# Reading a Nanobody Interface on an Anti-Sigma Factor

Our target is an anti-sigma factor from an Acidimicrobiales bacterium, possibly one domain of it. Proteins of this family regulate transcription by binding sigma factors.

Target sequence: MSDTVELTLPIRADLVVLARFAAATIASRADFDVEEIEDLRLAVDELCISVADGSADGRLELRFQREEDEVRVECSFVAAPGAERQDGWATDPQSELSNRIVDALVDEHGQDHDGGRQRAWLRKRRAQRPL

The binder is a nanobody, a single antibody domain that reaches its target mainly through three loops, CDR1, CDR2 and CDR3. Residues are numbered sequentially along each chain.

Starting nanobody: QVQLVESGGGLVQAGGSLRLSCAASRRNFRILAMAWFRQAPGKEREFVAKIKARGGTTTYGDSVKGRFTISRDKGKNTVYLQMDSLKPEDTAVYYCAALVVREIGGYYEFYEYWGQGTQVTVSS

Folding the sequences together gives this model.
């Protein structure tokens, strides 16, 4: 399948930057302009932060998908063996701020559980451009 | 830091109109969204309207849908609230708010800033 990228990353700042490059590449193929690419990168960073919720022990699984002028990103947290997160999304102020940030940057986003794992997702469409 | 300055408040008769404006000053910050909230005496602050900086998507509180219109001046970081068909229950202090981001050394910092508010009074 063209324009699907899957990444599995440890929760480390120097390696999470790879998600930014994947986002930029996929967005470029959807013909996003520079500012739209920047917004998607920012949204992906925040999406990963919200899913990890301060955990340092585990991995992020990301899926980037382009369909014409739309990009979808899914991020799941995989806890280290023997460690489990509390039920559901936290309601603390940082999680609420992260949701407002993503909401400002993308067209749709959400949170759920996929196979018992915490998951967040977003969808961004390229803006219409005048000629 | 970002400073938000509201203007356009005042006294108006029921059924009338007002236009609020909020100018944002910025240095090294990018505005992601701007919004209006209001607070009547003895009540909790209520969401009124929001506009995203990119794409211009708007969202309205249920009590103002169809009567209020939020818009943004693309080049000036100024947001407007056109308030039509005003009712006495619209009487409140109206606050402008902005969600902003700054990147420093590969890290992003997010801030929410609020204006001082402008009074709107709708007489019956």
């Amino acid at each position: 399948m063209s324009d699907t990228v899957e990444l599995t990353l440890p929760i480390r700042a120097d390696l999470v930057v790879l998600a930014r490059f994947a986002a930029a590449t996929i967005a470029s193929r959807a013909d996003f302009d520079v500012e739209e690419i920047e917004d998607l990168r920012l949204a992906v960073d925040e999406l990963c932060i919200s899913v990890a919720d301060g955990s340092a022990d585990g991995r992020l699984e990301l899926r980037f998908q382009r369909e014409e002028d739309e990009v979808r990103v899914e991020c799941s947290f995989v806890a280290a063996p023997g460690a489990e997160r509390q039920d559901g999304w936290a309601t603390d102020p940082q999680s609420e701020l992260s949701n407002r940030i993503v909401d400002a940057l993308v067209d749709e986003h959400g949170q759920d559980h996929d196979g018992g794992r915490q998951r967040a997702w977003l969808r961004k469409r390229r803006a219409q451009r005048p000629l | 830091q970002v400073q938000l300055v509201e203007s356009g408040g005042g006294l108006v008769q029921a059924g009338g109109s007002l236009r609020l404006s909020c100018a944002a000053s910025r240095r090294n910050f990018r505005i992601l969204a701007m919004a209006w909230f209001r607070q009547a005496p003895g009540k909790e602050r209520e969401f009124v309207a929001k506009i995203k900086a990119r794409g211009g998507t708007t969202t309205y509180g249920d009590s103002v849908k169809g009567r209020f219109t939020i818009s943004r001046d693309k080049g000036k970081n100024t947001v407007y609230l056109q308030m039509d068909s005003l009712k006495p229950e619209d009487t409140a202090v109206y606050y402008c708010a902005a969600l902003v981001v700054r990147e420093i050394g590969g890290y992003y910092e997010f801030y929410e800033y609020w204006g001082q508010g402008t009074q709107v009074t709708v007489s019956s």

Every structure and every binding effect discussed here is a computed prediction; nothing has been measured.

The site is mostly helical. One stretch of the target is rich in acid: E35, E36, E38, D39 and D45, with D103 on another helix. Between the charges lie greasy residues, L42, I101, A104 and L105, and there are basic ones too, R20, R41 and R100. So we ask of each binder residue: which of these does it face, and does its chemistry suit them?

## CDR1 and CDR2 over the acidic helices

Problem: The first candidate makes two substitutions in the starting design, K52->R in CDR2 and Y108->R in CDR3. Rate the pair as positive, negative or null for affinity.

Solution: Null, most likely, by prediction. K52 hydrogen-bonds to the target backbone at D103 and V106, and R52 still does. Y108 lies against L42; R108 does too and adds a salt bridge with D45, but it sits near the target's R20 and R41. Perhaps attraction and repulsion roughly cancel. The parent remains the starting design.

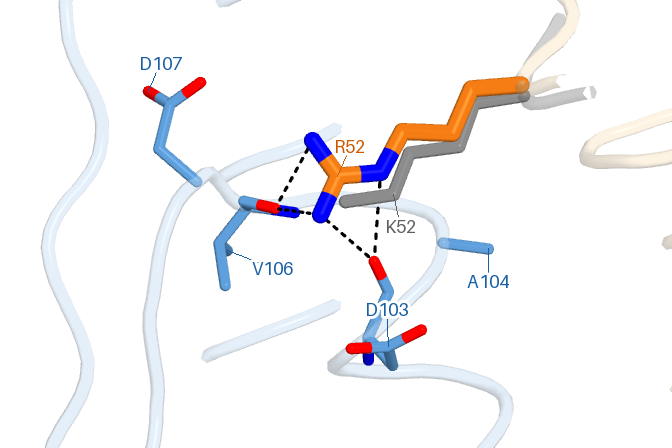
K52->R, with the old side chain in gray, the new one in orange and target residues D103, A104, V106 and D107 in blue. Each close-up shows one of several predicted models, with close polar atoms joined by dashes; only those that persist from model to model count as bonds in the text.

Problem: Now N28->G and L32->I in CDR1 join R54->T in CDR2. Is it true that this leaves binding unaffected?

Solution: No, binding is predicted to rise. I32 touches A104 as well as L105, where L32 met only L105. R54 had salt bridges with E35 and D39; T54 keeps a hydrogen bond to D39. Residue 28 has no steady contact either way. The better greasy fit at 32 may help, but the three changes are not separated. All three carry forward: the parent now has G28, I32 and T54.

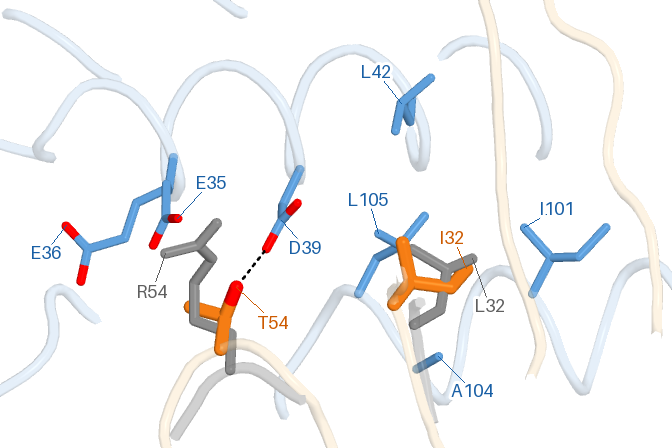
R54->T and L32->I, with target residues E35, E36, D39, L42, I101, A104 and L105.

Problem: Take K52->G in CDR2 with L99->N in CDR3. Does this candidate bind more strongly than the parent?

Solution: No, binding is expected to weaken greatly, and the model no longer finds a reliable arrangement of the two proteins. In the parent, K52 bonds to the backbone of D103 and V106, while L99 covers I101. Glycine has no side chain to make those bonds, and asparagine is a polar partner for a greasy isoleucine. Either loss could matter. The parent stands.

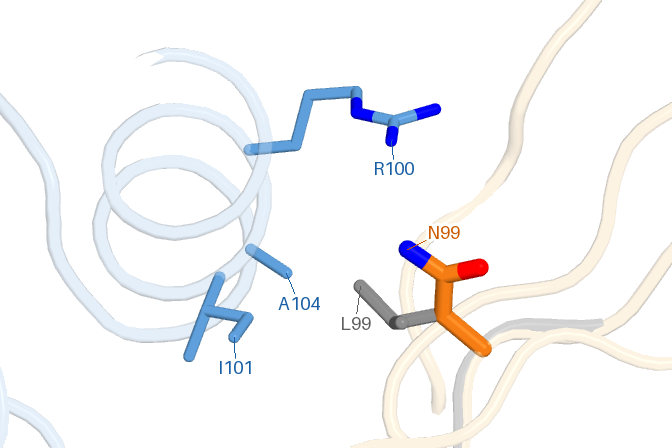
L99->N laid onto the earlier design's pose, with target residues R100, I101 and A104.

Problem: Two neighbors in CDR2 change together, K50->F and K52->N. Up, down or flat: binding afterward?

Solution: Down, and by a wide margin, in the prediction; the modelled interface loses its definition. K50 forms a salt bridge with D103, and K52 reaches the backbone beside it. The likely trouble is charge: neither phenylalanine nor asparagine carries the positive charge that suits this acidic spot. The parent is unchanged.

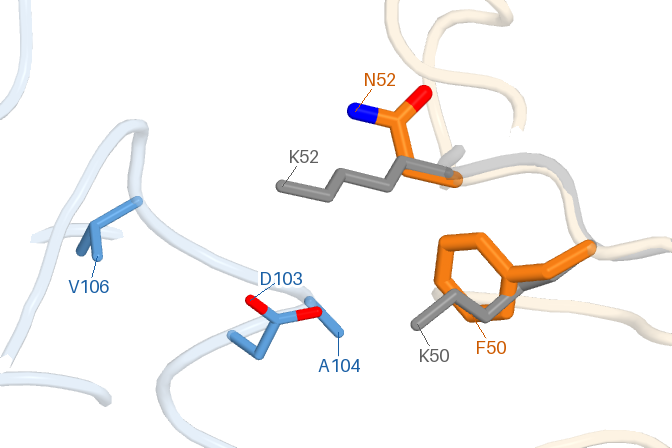
K52->N and K50->F laid onto the earlier design's pose, with target residues D103, A104 and V106.

Problem: Consider two gentle substitutions, I32->L in CDR1 and T54->S in CDR2. Rate them for affinity.

Solution: Negative, most likely, a plain predicted drop. L32 keeps L105 but gives up A104. S54 still hydrogen-bonds to D39. Farther off, V101 loses L42 and the backbone of G106 loses its hydrogen bond to R20, though R30 gains a salt bridge with E35. The poorer greasy contact at 32 is a plausible contributor, not a proven one. I32 and T54 stay in the parent.

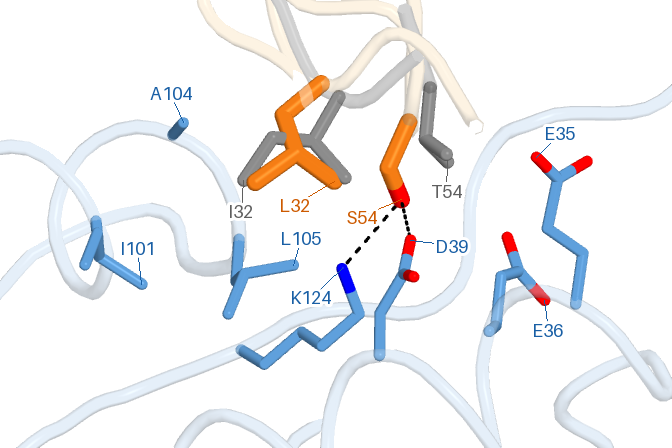
T54->S and I32->L, with target residues E35, E36, D39, I101, A104, L105 and K124.

## CDR3 along the greasy seam

Problem: In CDR3, Y108->P is paired with F110->L. Is it true that binding is unaffected?

Solution: No, binding is predicted to drop sharply, with no dependable complex left in the model. Y108 hydrogen-bonds to E38 and lies against L42 and D45; F110 covers I101. Both substitutions remove an aromatic ring, and proline also lacks the hydroxyl, so a loss of surface and polarity is a reasonable inference. The parent keeps both aromatics.

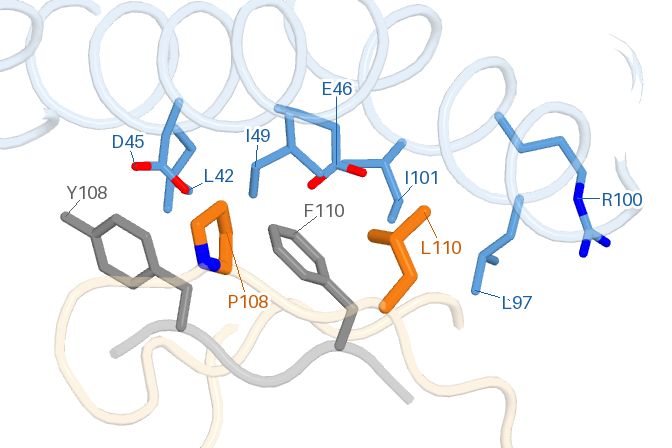
Y108->P and F110->L laid onto the earlier design's pose, with target residues L42, D45, E46, I49, L97, R100 and I101.

Problem: Suppose the ring at 108 stays but its hydroxyl goes, Y108->F, while CDR2 takes T54->F. Does stronger binding result?

Solution: No, binding weakens severely in the prediction, and the docked arrangement becomes untrustworthy. T54 had a hydrogen bond to D39 and Y108 one to E38. Phenylalanine's side chain can make neither, which probably leaves two acids poorly matched. Which loss weighs more cannot be told. The parent is retained.

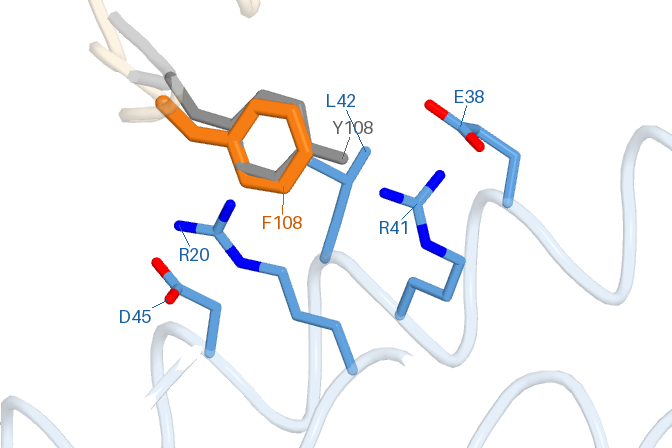
Y108->F, with target residues R20, E38, R41, L42 and D45.

Problem: Two charges enter CDR3, L99->K and Y108->D. Up, down or flat?

Solution: Down, by a large predicted margin, again without a credible modelled interface. L99 had covered I101, and Y108 had sat among E38, L42 and D45. An aspartate at 108 would bring negative charge toward two acids, while lysine is a poor match for isoleucine. Both are likely handicaps. The parent goes on as before.

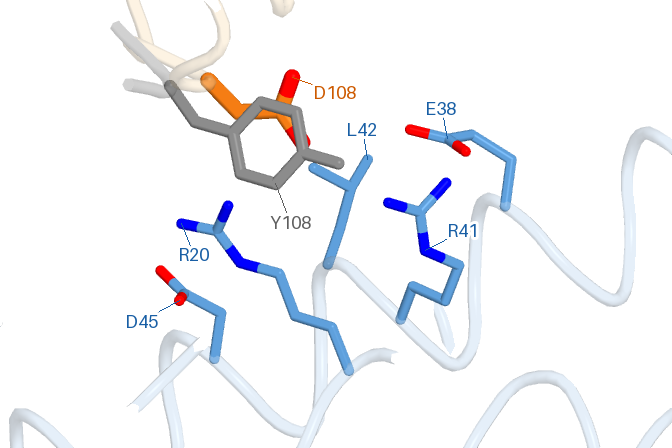
Y108->D laid onto the earlier design's pose, with target residues R20, E38, R41, L42 and D45.

Problem: Three positions change at once: K50->Y and K52->F in CDR2, L99->P in CDR3. How do we rate this for affinity?

Solution: Negative, most likely, and heavily so; the prediction offers no firm pose. The parent's salt bridge from K50 to D103, its backbone hydrogen bonds from K52 and its cover over I101 from L99 are all put at risk. Swapping two lysines for uncharged aromatics probably suits the acid at D103 badly, but the share of each change is unknown. The parent holds.

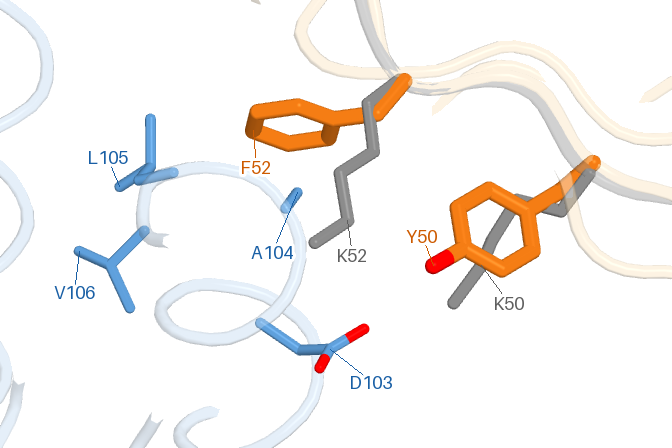
K52->F and K50->Y laid onto the earlier design's pose, with target residues D103, A104, L105 and V106.

## The basic arms and position 110

Problem: One substitution falls in each loop: R30->K, G55->T and F110->Y. Is binding essentially unaffected?

Solution: Yes, essentially unaffected, as modelled. K30 keeps the salt bridge with D39 and adds one with E38. T55 only grazes K124, where G55 had no steady contact. Y110 still lies against I101. Charge at 30 and aromaticity at 110 are both conserved, which may be why little moves. None of the three is carried forward.

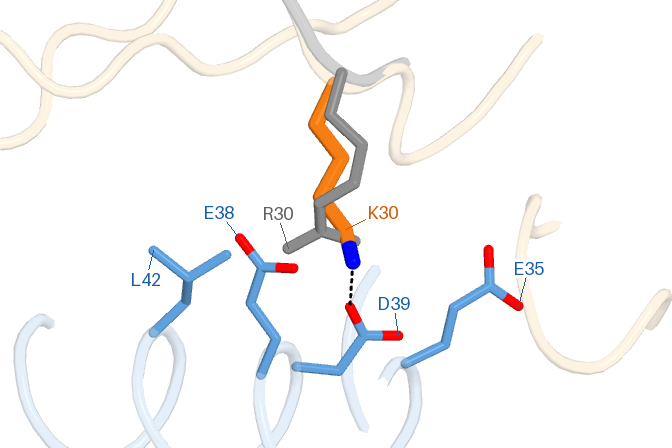
R30->K, with target residues E35, E38, D39 and L42.

Problem: K52->R returns, this time with F110->W. Does this bring stronger binding than the parent's?

Solution: Yes, stronger binding is predicted. R52 keeps the backbone hydrogen bonds to D103 and V106 and gains a salt bridge with D107. W110 spreads over L42, I101 and L105, where F110 met I101 alone. The larger aromatic surface is a likely help, though the pair is not separated here. Both carry forward: the parent now has R52 and W110.

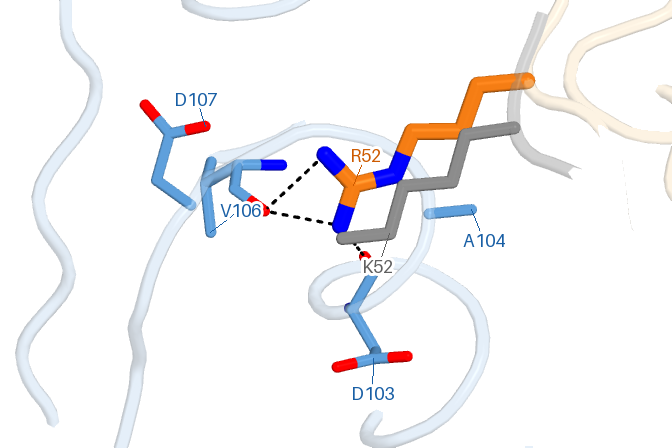
K52->R, with target residues D103, A104, V106 and D107.

Problem: CDR3 takes three substitutions, L99->I, Y107->L and Y108->R. Up, down or flat?

Solution: Down, far down, in the prediction. I99 shifts from I101 to R100, and L107 loses the contact Y107 had with A13. R108 keeps L42 and bonds with D45, but lies close to R20, a like charge. Contacts of V101 with L42 and of G106 with R20 vanish as well. Weaker greasy cover and repulsion may both contribute. The parent stays put.

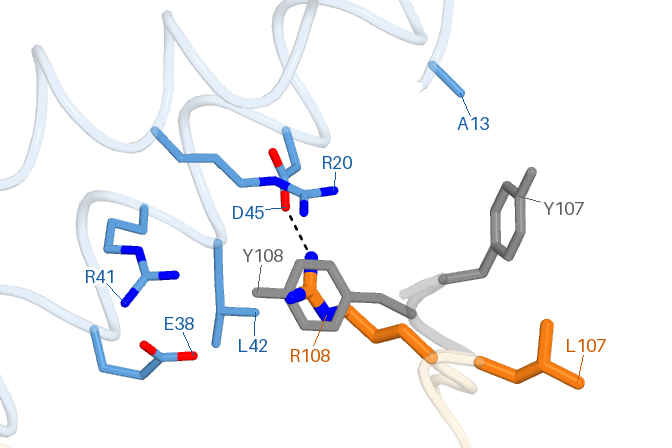
Y108->R and Y107->L, with target residues A13, R20, E38, R41, L42 and D45.

Problem: Next, R52->K in CDR2 and W110->I in CDR3. Rate the pair.

Solution: Negative, most likely, with a large predicted loss. K52 keeps its backbone hydrogen bonds but not the salt bridge with D107. I110 touches I101 only, dropping L42 and L105. Isoleucine is smaller than tryptophan and has no ring, so lost surface is a reasonable suspect. R52 and W110 remain.

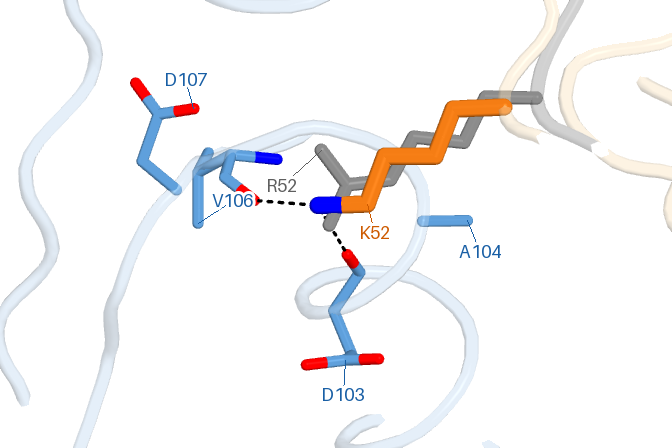
R52->K, with target residues D103, A104, V106 and D107.

## The edges of the interface

Problem: Two conservative substitutions in CDR3, W110->F and E112->D. Is it true that binding is unaffected?

Solution: No, binding is expected to drop, plainly though not drastically. F110 retains I101 but loses L42 and L105. D112 keeps the salt bridge with R100 yet no longer touches L97. Both new side chains are smaller, which probably costs contact surface. The parent does not change.

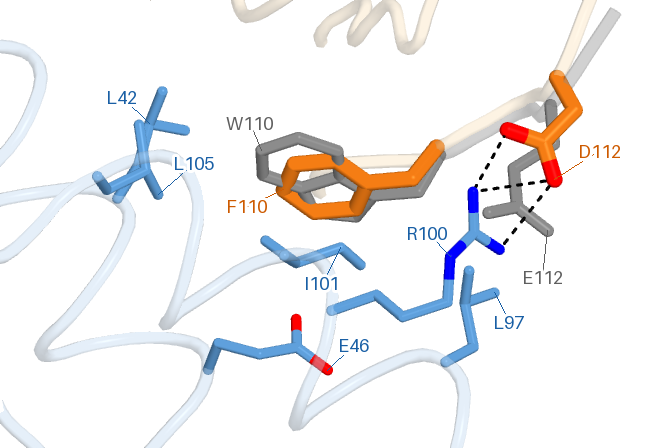
W110->F and E112->D, with target residues L42, E46, L97, R100, I101 and L105.

Problem: I32->G in CDR1 comes with Y108->R in CDR3. Is binding stronger than the parent's?

Solution: No, it weakens markedly in the prediction, and the complex cannot be placed with any assurance. I32 had covered A104 and L105; glycine has no side chain to do so. Y108 had rested among R20, L42 and D45, where arginine would bring positive charge near R20. The blame cannot be divided. The parent survives.

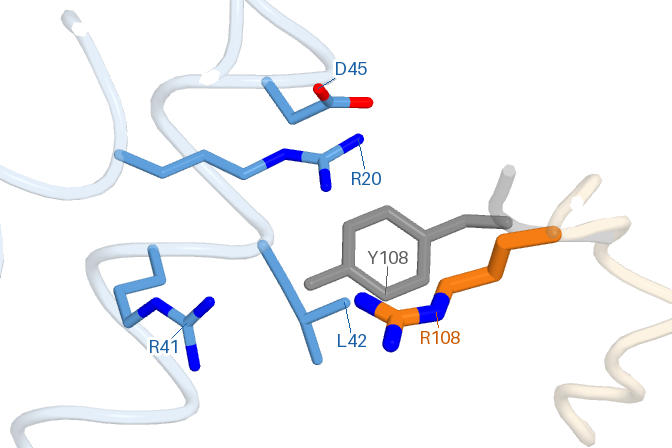
Y108->R laid onto the earlier design's pose, with target residues R20, R41, L42 and D45.

Problem: In CDR2, R52->K is joined by A53->W. Up, down or flat?

Solution: Up, by prediction. Yet K52 gives up the salt bridge with D107, keeping its backbone hydrogen bonds, and W53 makes no steady contact with the target, just like A53. E112 also loses L97. The contacts do not explain the gain. Both substitutions carry forward, so the parent now has K52 and W53.

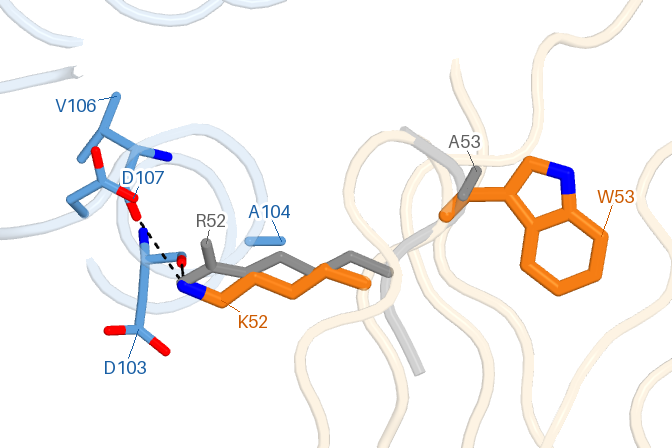
R52->K and A53->W, with target residues D103, A104, V106 and D107.

Problem: Last, R30->K in CDR1 with E109->Y in CDR3. Rate it for affinity.

Solution: Negative, most likely, and strongly so. K30 keeps the salt bridge with D39 but loses R30's hydrogen bond to the backbone of E35. Residue 109 has no steady contact before or after. That one lost bond seems too little to account for so large a predicted fall. The parent is kept.

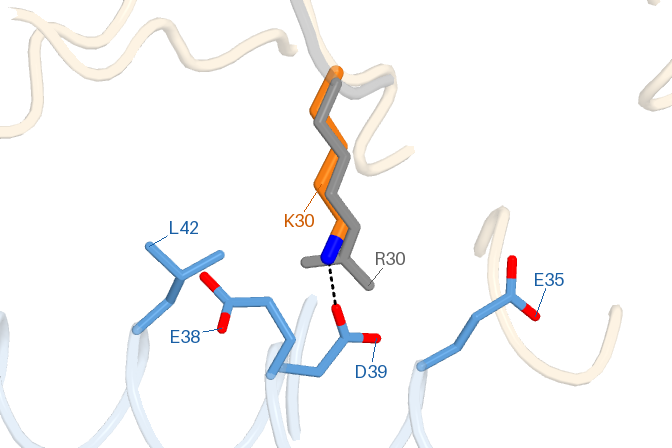
R30->K, with target residues E35, E38, D39 and L42.

## The design that results

The best design is therefore the parent from the R52->K and A53->W candidate. Relative to the start it carries N28->G, L32->I, A53->W, R54->T and F110->W, with K52 as it began. It is predicted to bind far better than the starting design, through a confidently modelled interface.

Final nanobody: QVQLVESGGGLVQAGGSLRLSCAASRRGFRIIAMAWFRQAPGKEREFVAKIKWTGGTTTYGDSVKGRFTISRDKGKNTVYLQMDSLKPEDTAVYYCAALVVREIGGYYEWYEYWGQGTQVTVSS

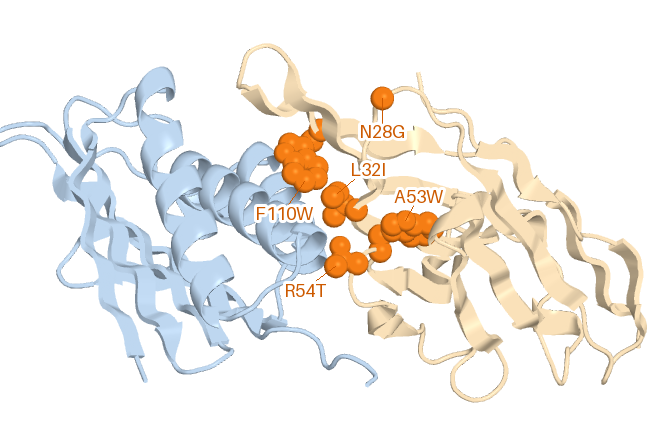
The whole final complex, target in pale blue and binder in pale orange, with the side chains that differ from the start as orange spheres.

## What this target wants from a binder

The predictions favor positive charge over the acids. K50 pairs with D103, and R30 with D39. At 52, lysine and arginine both serve, while glycine, asparagine and phenylalanine appear only in candidates that fail badly, always with other changes. Lysine at 30 is less certain: neutral in one combination, part of a large loss in another.

They favor greasy cover over the seam: isoleucine at 32 for A104 and L105, leucine at 99 for I101, and a broad aromatic at 110, where tryptophan spans L42, I101 and L105. Small, polar or charged replacements at these places are best avoided, though none was tested alone.

At 108, tyrosine is the safest choice, offering both a ring and a hydroxyl among R20, L42 and D45. Proline, phenylalanine and aspartate all accompany large losses; arginine is neutral once and costly twice. At 54, a small hydroxyl side chain suits D39, and threonine has the better showing. E112 is worth keeping for its salt bridge with R100. W53 comes with a gain that its contacts do not explain, so it is a hint rather than a rule.